A binder for this site on a bacterial CheW-like domain-containing protein has to satisfy several kinds of chemistry at once. Acidic side chains lie among nonpolar leucines, isoleucines and phenylalanines, while two arginines and the start of the chain add positive charge and backbone polar groups. Covering the nonpolar surface risks stripping water from a charged neighbour without offering it a partner.

The target sequence is: MTRFGLFGCCQIDYAVPLLQLCKVVHGKNGFLLPGIEKTVVEVLVDDGRLVPLLFLPGLSHGDPGVARTAEYKIIVESEAGLIAFSADRTFGVVAENKGEILDSGENGIVGVAGNFKYKGKVFSILDVDFLAIKLTRGG

The starting nanobody (VHH), numbered sequentially along its chain, is: QVQLVESGGGLVQPGGSLRLSCAASRSVSDLYYVGWYRQAPGKERESVASHRKYGSPFYADSVKGRFTISRDNAKNTVYLQMNSLKPEDTAVYYCTTTEDESDPPSWGQGTQVTVSS

Folding the sequences together gives this model.
């Protein structure tokens, strides 16, 4: 049974599989590095490790708040290492059978593996490994 | 506990192809994680390909573009299509799966792949 960690940023709600969720940190700020990939907002330092903070899918429509005002950072484990996402809301952990999985269909968003409908909200399920692989490949 | 049975291994020439099958005792559409690992003599077991229920397939750099993981829900089977095989692909290949985040992984018994002239 898959469980999701649920969070939101900038009016969009997201789900990450709980097995990949390492921690939620509060108030952590990162660093801008010259030459960093444009898919990376900043780099966090967590327990002596560098953790790239990535742009969330669907926020390319001109909301700059992802990098500057996030109260929380969601650190997740991928096949290619640790990555992070910004969050301004959290909704706890919910089992997949408590809601409905919706296919992305023809209008799938790059980096989204599907949608989870729960209590009237739709959460974009993050494709964590895909997002991390784009980082490691420089693209 | 999910039971896994691998098949499809064998002897093949360099440049050839094989398709490995992993029959599962449970619906493969419900499995959180499916993966293929391999182990050559004297080496550590390594991940080859994997696929999470909610995600894109992942491939080791050594097999990208040559190997493809897939699922067939009607047959409850996970496949590994291996093309352009090289001698360094010689190993015992294992199928593995996880049903739930807190469960230990289930493993098959393995199938031998030998790539030799």
């Amino acid at each position: 049974m898959t469980r999701f960690g649920l969070f939101g940023c900038c009016q969009i709600d997201y789900a990450v599989p709980l097995l990949q969720l390492c921690k939620v940190v509060h108030g952590k700020n990162g660093f801008l590095l010259p030459g960093i990939e444009k898919t990376v907002v900043e780099v966090l330092v967590d327990d002596g490790r560098l953790v790239p903070l990535l742009f969330l899918p669907g926020l390319s429509h001109g909301d700059p708040g992802v990098a500057r005002t996030a109260e929380y950072k969601i650190i997740v484990e991928s096949e290619a290492g640790l990555i992070a996402f910004s969050a301004d809301r959290t909704f706890g952990v919910v089992a997949e059978n408590k809601g409905e999985i919706l296919d992305s269909g023809e209008n799938g968003i790059v980096g989204v593996a599907g949608n989870f409908k729960y209590k009237g909200k739709v959460f974009s399920i993050l494709d964590v490994d895909f997002l991390a692989i784009k980082l490691t490949r420089g693209g | 506990q999910v039971q896994l049975v691998e098949s499809g291994g064998g002897l093949v020439q360099p440049g050839g192809s094989l398709r490995l099958s992993c029959a599962a005792s449970r619906s493969v559409s419900d499995l959180y994680y499916v993966g293929w690992y391999r182990q050559a003599p004297g080496k550590e077991r390594e991940s080859v390909a994997s696929h999470r229920k909610y995600g894109s397939p992942f491939y080791a750099d050594s097999v990208k573009g040559r190997f493809t993981i897939s699922r067939d829900n009607a047959k409850n089977t996970v496949y590994l299509q291996m093309n352009s095989l090289k001698p360094e692909d010689t190993a015992v290949y294992y199928c593995t799966t996880t049903e739930d985040e807190s469960d230990p992984p289930s493993w098959g018994q393995g199938t031998q792949v030998t790539v030799s002239s």

All structures and effects described here come from computed models of the interface, and none has been confirmed by experiment. Each variant is compared with its parent, the best design up to that point.

At the outset, the binder's CDR1 lies against target Thr2, Pro17 and Leu19. CDR2 engages the target's acidic Glu79, Glu96, Asp127 and Asp129, while CDR3 meets Met1, Arg3, Leu18 and Leu19.

The first mutation, Y54V in CDR2, scores below the parent. The binder's Tyr54 rests against target Thr2, Phe4, Ile101 and Ile125 and hydrogen bonds to Glu96. Valine is nonpolar but much shorter and has no hydroxyl, so it probably serves neither role. The variant cannot be placed reliably on the target.

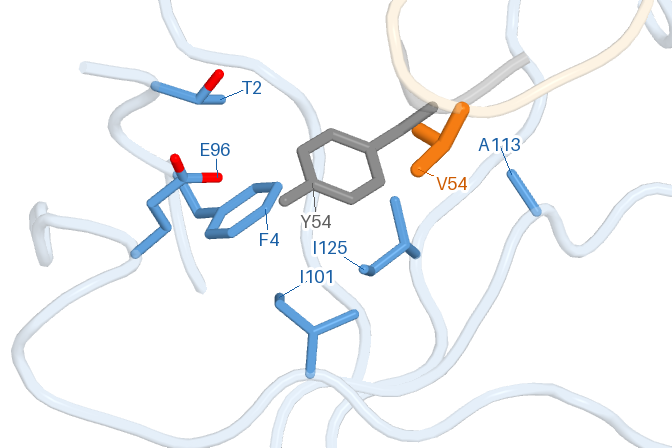
Y54V overlaid on the parent's pose near target Phe4, Glu96, Ile101 and Ile125, with the old side chain gray, the new one orange and target residues blue. Throughout, dashed lines are the polar contacts of just the one model drawn; a bond that most other predictions lack is treated as absent in the text.

Y32F/K53E/F58Y/E101G is also inferior by the score, and its binding mode is uncertain. Binder Glu53 would put a negative charge where Lys53 pairs with target Glu96, and Gly101 cannot keep the salt bridge from Glu101 to target Arg3. The two aromatic exchanges only remove or add a hydroxyl. The charge changes are plausible causes, but this variant does not separate them.

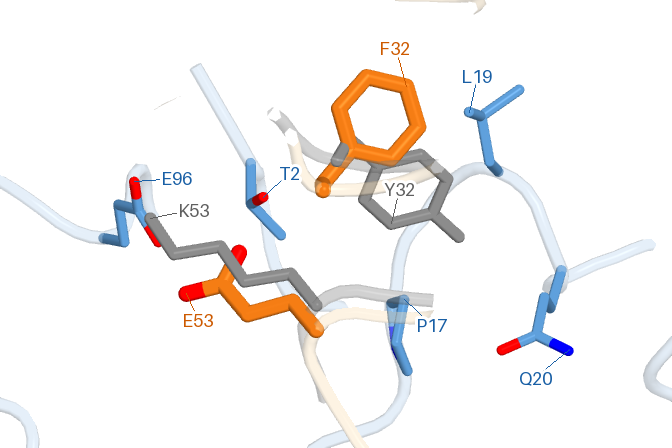
Y32F and K53E overlaid on the parent's pose, with target Thr2, Pro17, Leu19 and Glu96.

With Y32G/Y54W/G55D/E101D, the modelled interface deteriorates, and no dependable pose emerges. The variant removes the CDR1 ring that covers target Pro17 and Leu19, enlarges the ring at binder position 54 and shortens the acid facing target Arg3. It also places an aspartate near target Asp127. Crowding, repulsion and lost contact could all contribute.

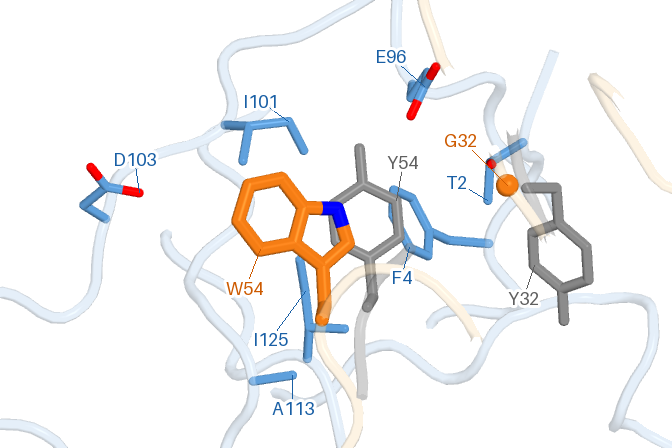
Y54W and Y32G overlaid on the parent's pose, with target Thr2, Phe4, Glu96 and Ile125.

Y32D, in CDR1, scores far above the parent. Tyrosine lies against target Thr2, Pro17 and Leu19, whereas aspartate keeps only the Thr2 contact and adds a hydrogen bond to it. Elsewhere, binder Tyr33 gains a hydrogen bond to target Glu79 and Thr98 reaches Leu19, although Glu101 loses its packing against Arg3. A short hydrogen-bond acceptor may suit the threonine while letting neighbouring residues settle closer. This variant becomes the parent.

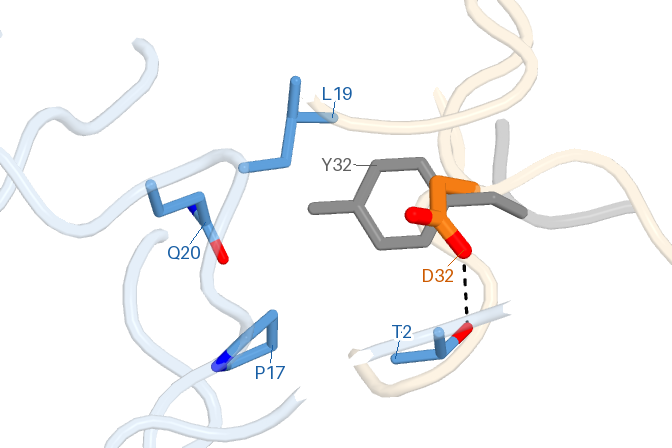
Y32D beside target Thr2, Pro17, Leu19 and Gln20.

F58Y, in CDR2, leaves the score essentially unchanged. Either ring lies against target Glu79 and Ile133, and the added hydroxyl finds no new partner. The parent keeps phenylalanine.

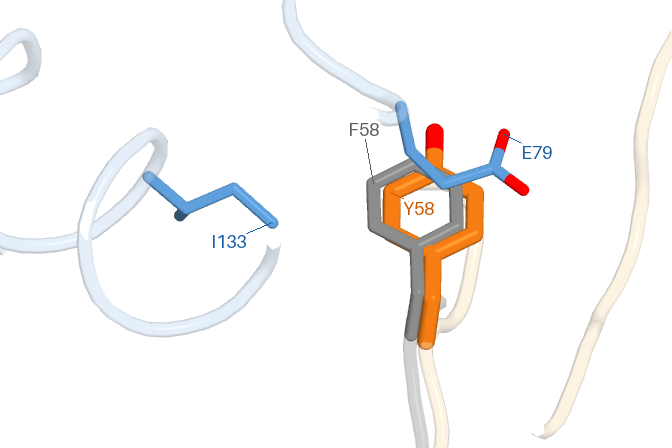
F58Y beside target Glu79 and Ile133.

The CDR2 variant R52P/Y54R/S56R/F58W is expected to be a much weaker binder, and its position on the target is unresolved. Proline cannot reproduce the salt bridges from binder Arg52 to target Glu79 and Asp129, and it constrains the backbone. Arginine at position 54 brings charge to a largely nonpolar patch, while the residues facing target Asp127 and Ile133 both grow. No one mutation can be assigned the loss.

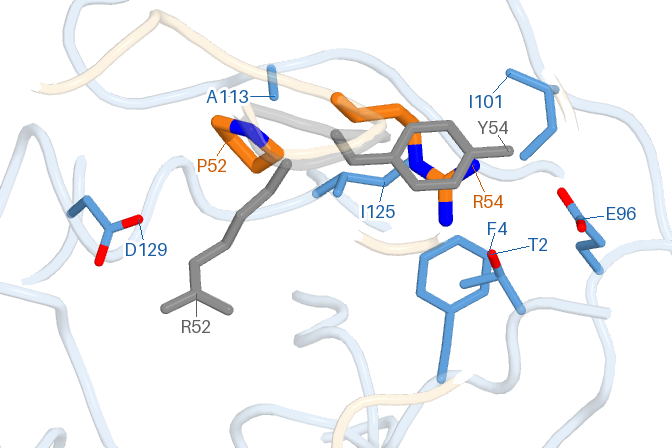
Y54R and R52P overlaid on the parent's pose, with target Phe4, Glu96, Ile125 and Asp129.

The modelled interface improves with V34T, in CDR1. Neither valine nor the similarly shaped threonine makes lasting contact with the target, although binder Lys53 gains a hydrogen bond to target Thr2. A small shift in the loops is possible, but the contacts do not establish the cause. Thr34 is carried forward.

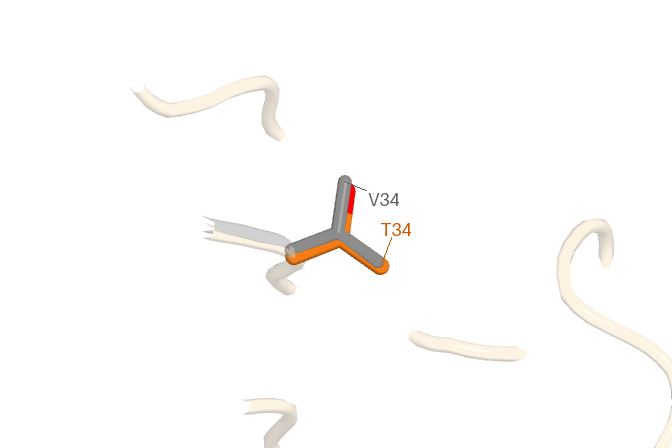
V34T, with no target residue close enough to be drawn.

E101P, in CDR3, is far inferior by the score. Glutamate forms a salt bridge with target Arg3 and lies along Leu18 and Leu19, of which proline retains only the Leu19 contact. Binder Arg52 also loses its packing against target Asp129, and Lys53 its bond to Thr2. Proline seems to lack the necessary reach and polarity, and its rigidity may disturb the fit more widely.

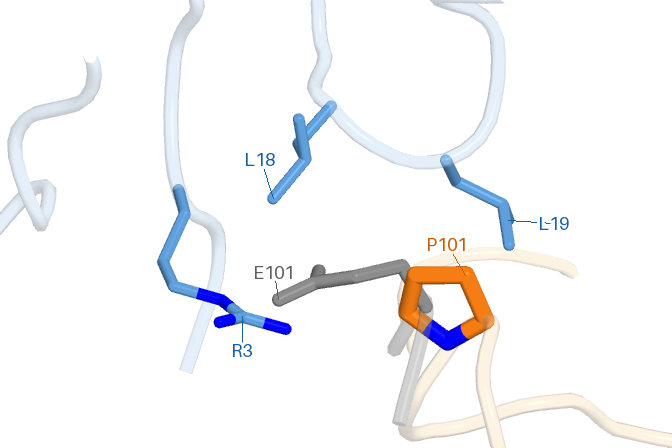
E101P beside target Arg3, Leu18 and Leu19.

S50G/G55A/S56D/E101R scores far below the parent and yields no trustworthy complex. Gly50 gives up the serine's hydrogen bond to target Glu79, and Ala55 adds bulk near target Ala113 and Asp127. Binder Asp56 would face target Asp127, and binder Arg101 would face target Arg3. These two like-charge pairings are reasonable suspects, though neither is tested alone.

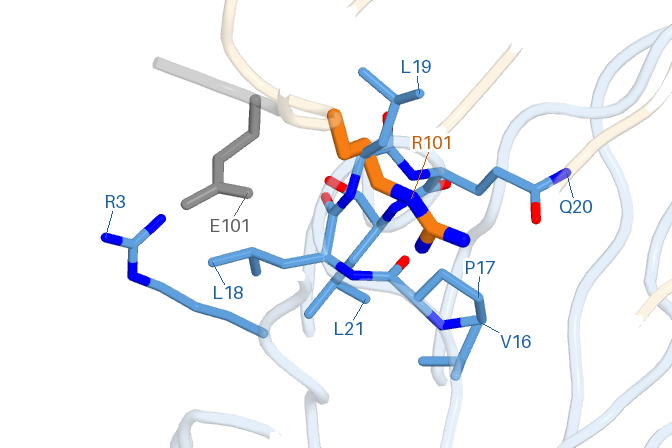
E101R overlaid on the parent's pose, with target Arg3, Leu18 and Leu19.

K53Q, in CDR2, gives what is predicted to be a much weaker binder. The parent's lysine forms a salt bridge with target Glu96 and a hydrogen bond to Thr2, whereas the glutamine variant has no well-defined placement. Because glutamine can still donate hydrogen bonds, the result suggests that lysine's charge, perhaps with its length, is what matters.

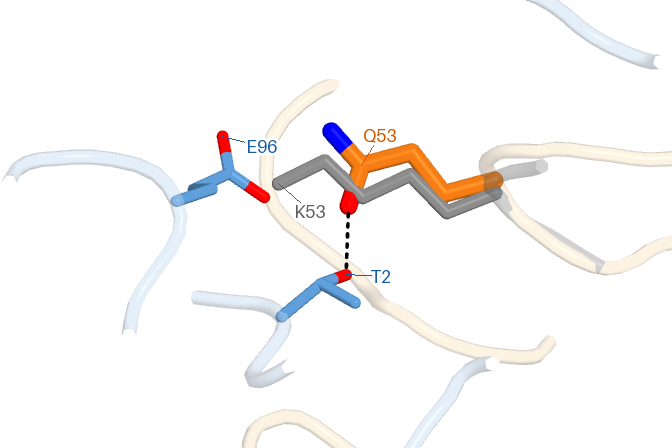
K53Q beside target Thr2 and Glu96.

Y33R/T98I/E101Q/D103S is superior by the score. In CDR1, Arg33 replaces the tyrosine's hydrogen bond to target Glu79 with a salt bridge. In CDR3, Ile98 offers target Leu19 a more nonpolar partner, and position 103 remains without a steady contact. Gln101 gives up the salt bridge to target Arg3 but hydrogen bonds to the backbone of Met1 and Arg3, and lies against Arg3, Leu18 and Leu19.

The combination comes out ahead even though binder Asp100 also loses a salt bridge to Arg3 and Arg52 loses packing against Asp129. The gain cannot be divided among the mutations, and all four pass into the new parent.

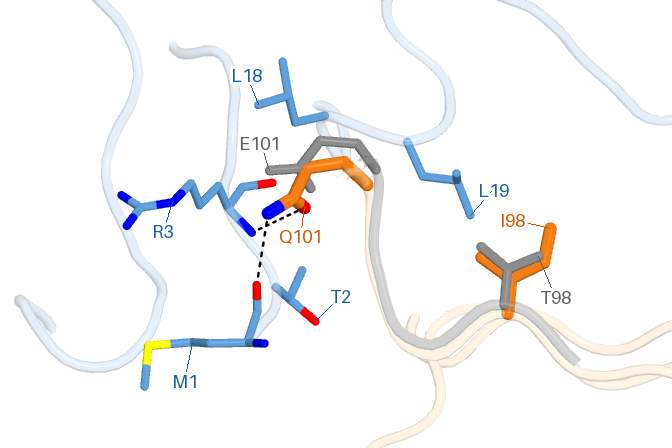
E101Q and T98I beside target Met1, Arg3, Leu18 and Leu19.

For D32S/R33K/R52F/F58L, the modelled interface deteriorates. Ser32 keeps the hydrogen bond to target Thr2, Lys33 keeps the salt bridge to Glu79, and Leu58 touches Glu79, Asp129 and Ile133. Phe52 lies against target Leu19 and Gln20 but forfeits the arginine's salt bridges to Glu79 and Asp129.

Contacts also shift near the start of the target chain. Binder Asp30 and Glu99 gain backbone bonds to Met1 and Asp100 regains its salt bridge to Arg3, while Asp100 and Gln101 lose their bonds to Met1 and Lys53 its bond to Thr2. Losing the charge at position 52 is a likely cost, though it is not isolated.

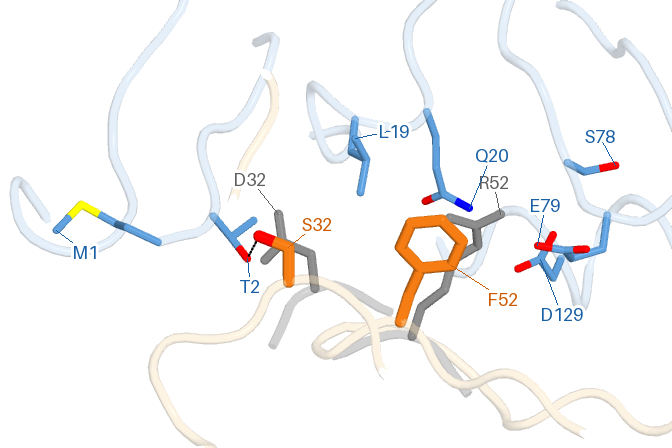
R52F and D32S beside target Thr2, Leu19, Gln20, Glu79 and Asp129.

G55F, in CDR2, scores far below the parent, with no reliable binding mode. Glycine only grazes target Ala113 and Asp127, but sparse contact need not mean spare room. A phenyl ring may collide with the target, or the loop may need a backbone conformation that favors glycine.

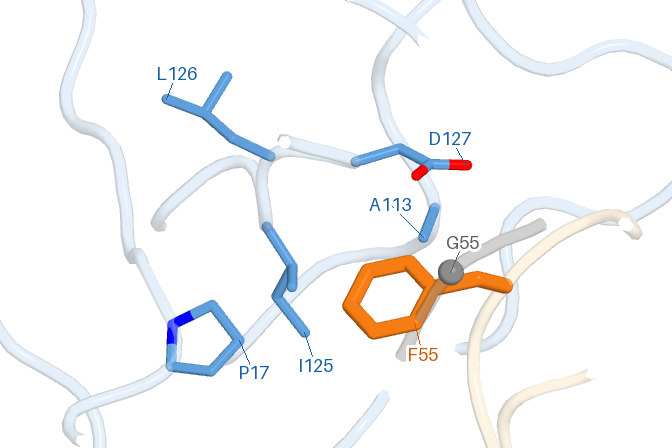
G55F beside target Ala113, Ile125 and Asp127.

The neighbouring mutation S56R scores about level with the parent. The backbone hydrogen bond to target Asp127 survives, while the serine's side-chain bond gives way to contact with Phe130, and no salt bridge forms. Binder Arg52 regains packing against target Asp129, and Tyr54 loses contact with Thr2. These exchanges appear to cancel, and Ser56 stays.

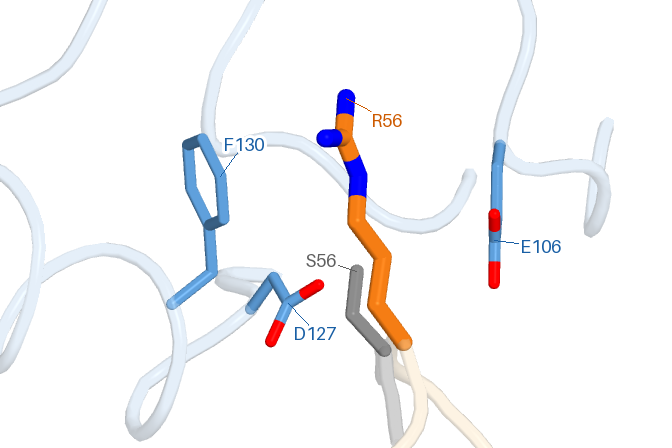
S56R beside target Asp127 and Phe130.

Q101G, in CDR3, is expected to be a weaker binder. Glutamine's hydrogen bonds to the target backbone and its packing against Arg3, Leu18 and Leu19 dwindle to a glancing contact with Leu19. Binder Asp32 also loses packing against target Thr2, and Asp100 its bond to Met1. As with proline, the outcome suggests that this position needs an extended side chain.

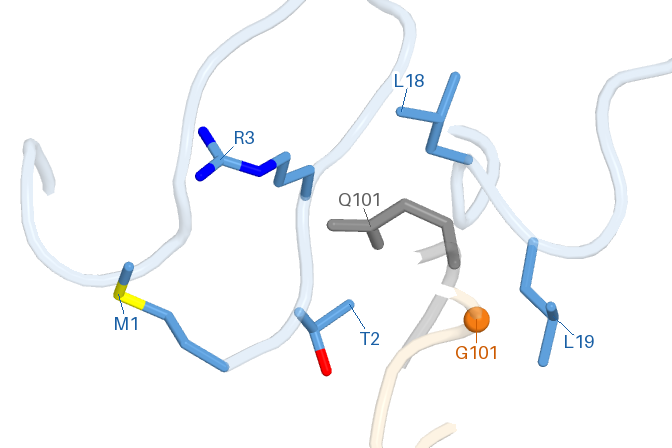
Q101G beside target Met1, Arg3, Leu18 and Leu19.

The best design overall is therefore Y32D/Y33R/V34T/T98I/E101Q/D103S, which scores far above the starting nanobody and has a confidently modelled interface.

Its sequence is: QVQLVESGGGLVQPGGSLRLSCAASRSVSDLDRTGWYRQAPGKERESVASHRKYGSPFYADSVKGRFTISRDNAKNTVYLQMNSLKPEDTAVYYCTTIEDQSSPPSWGQGTQVTVSS

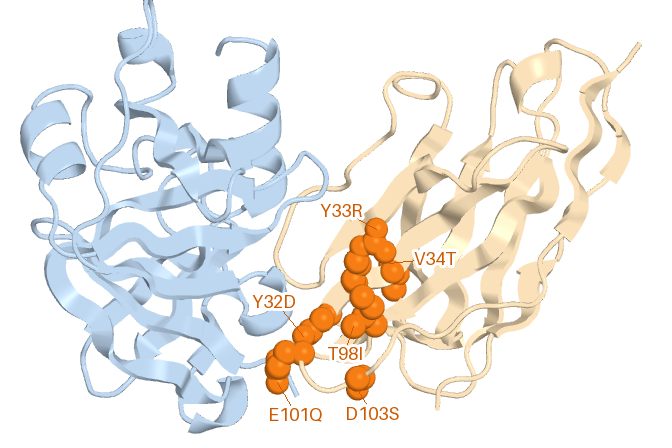
The final complex, with the target pale blue, the binder pale orange and side chains that differ from the start shown as orange spheres.

For this target, the predictions favor a binder that meets the acidic residues with positive charge. The clearest case is Lys53 against target Glu96, while Arg52 against Glu79 and Asp129, and Arg33 against Glu79, are supported only by combined mutations. They also favor tyrosine at position 54, covering target Phe4, Ile101 and Ile125 while bonding to Glu96, and glycine at position 55. Near the start of the target chain, the preferred arrangement is a short aspartate at position 32 for Thr2 and an extended polar residue such as Gln101 along Arg3, Leu18 and Leu19. Ile98 accompanies them at Leu19, and Thr34 appears to help indirectly.

There is some latitude at position 56, where serine and arginine both keep the backbone bond to target Asp127, and at position 58, where phenylalanine or tyrosine covers Ile133. The predictions argue against neutralizing Lys53, shrinking Tyr54, adding a bulky residue at 55 or placing proline or glycine at 101. Less directly, they also disfavor like charges opposite target Glu96, Asp127 and Arg3.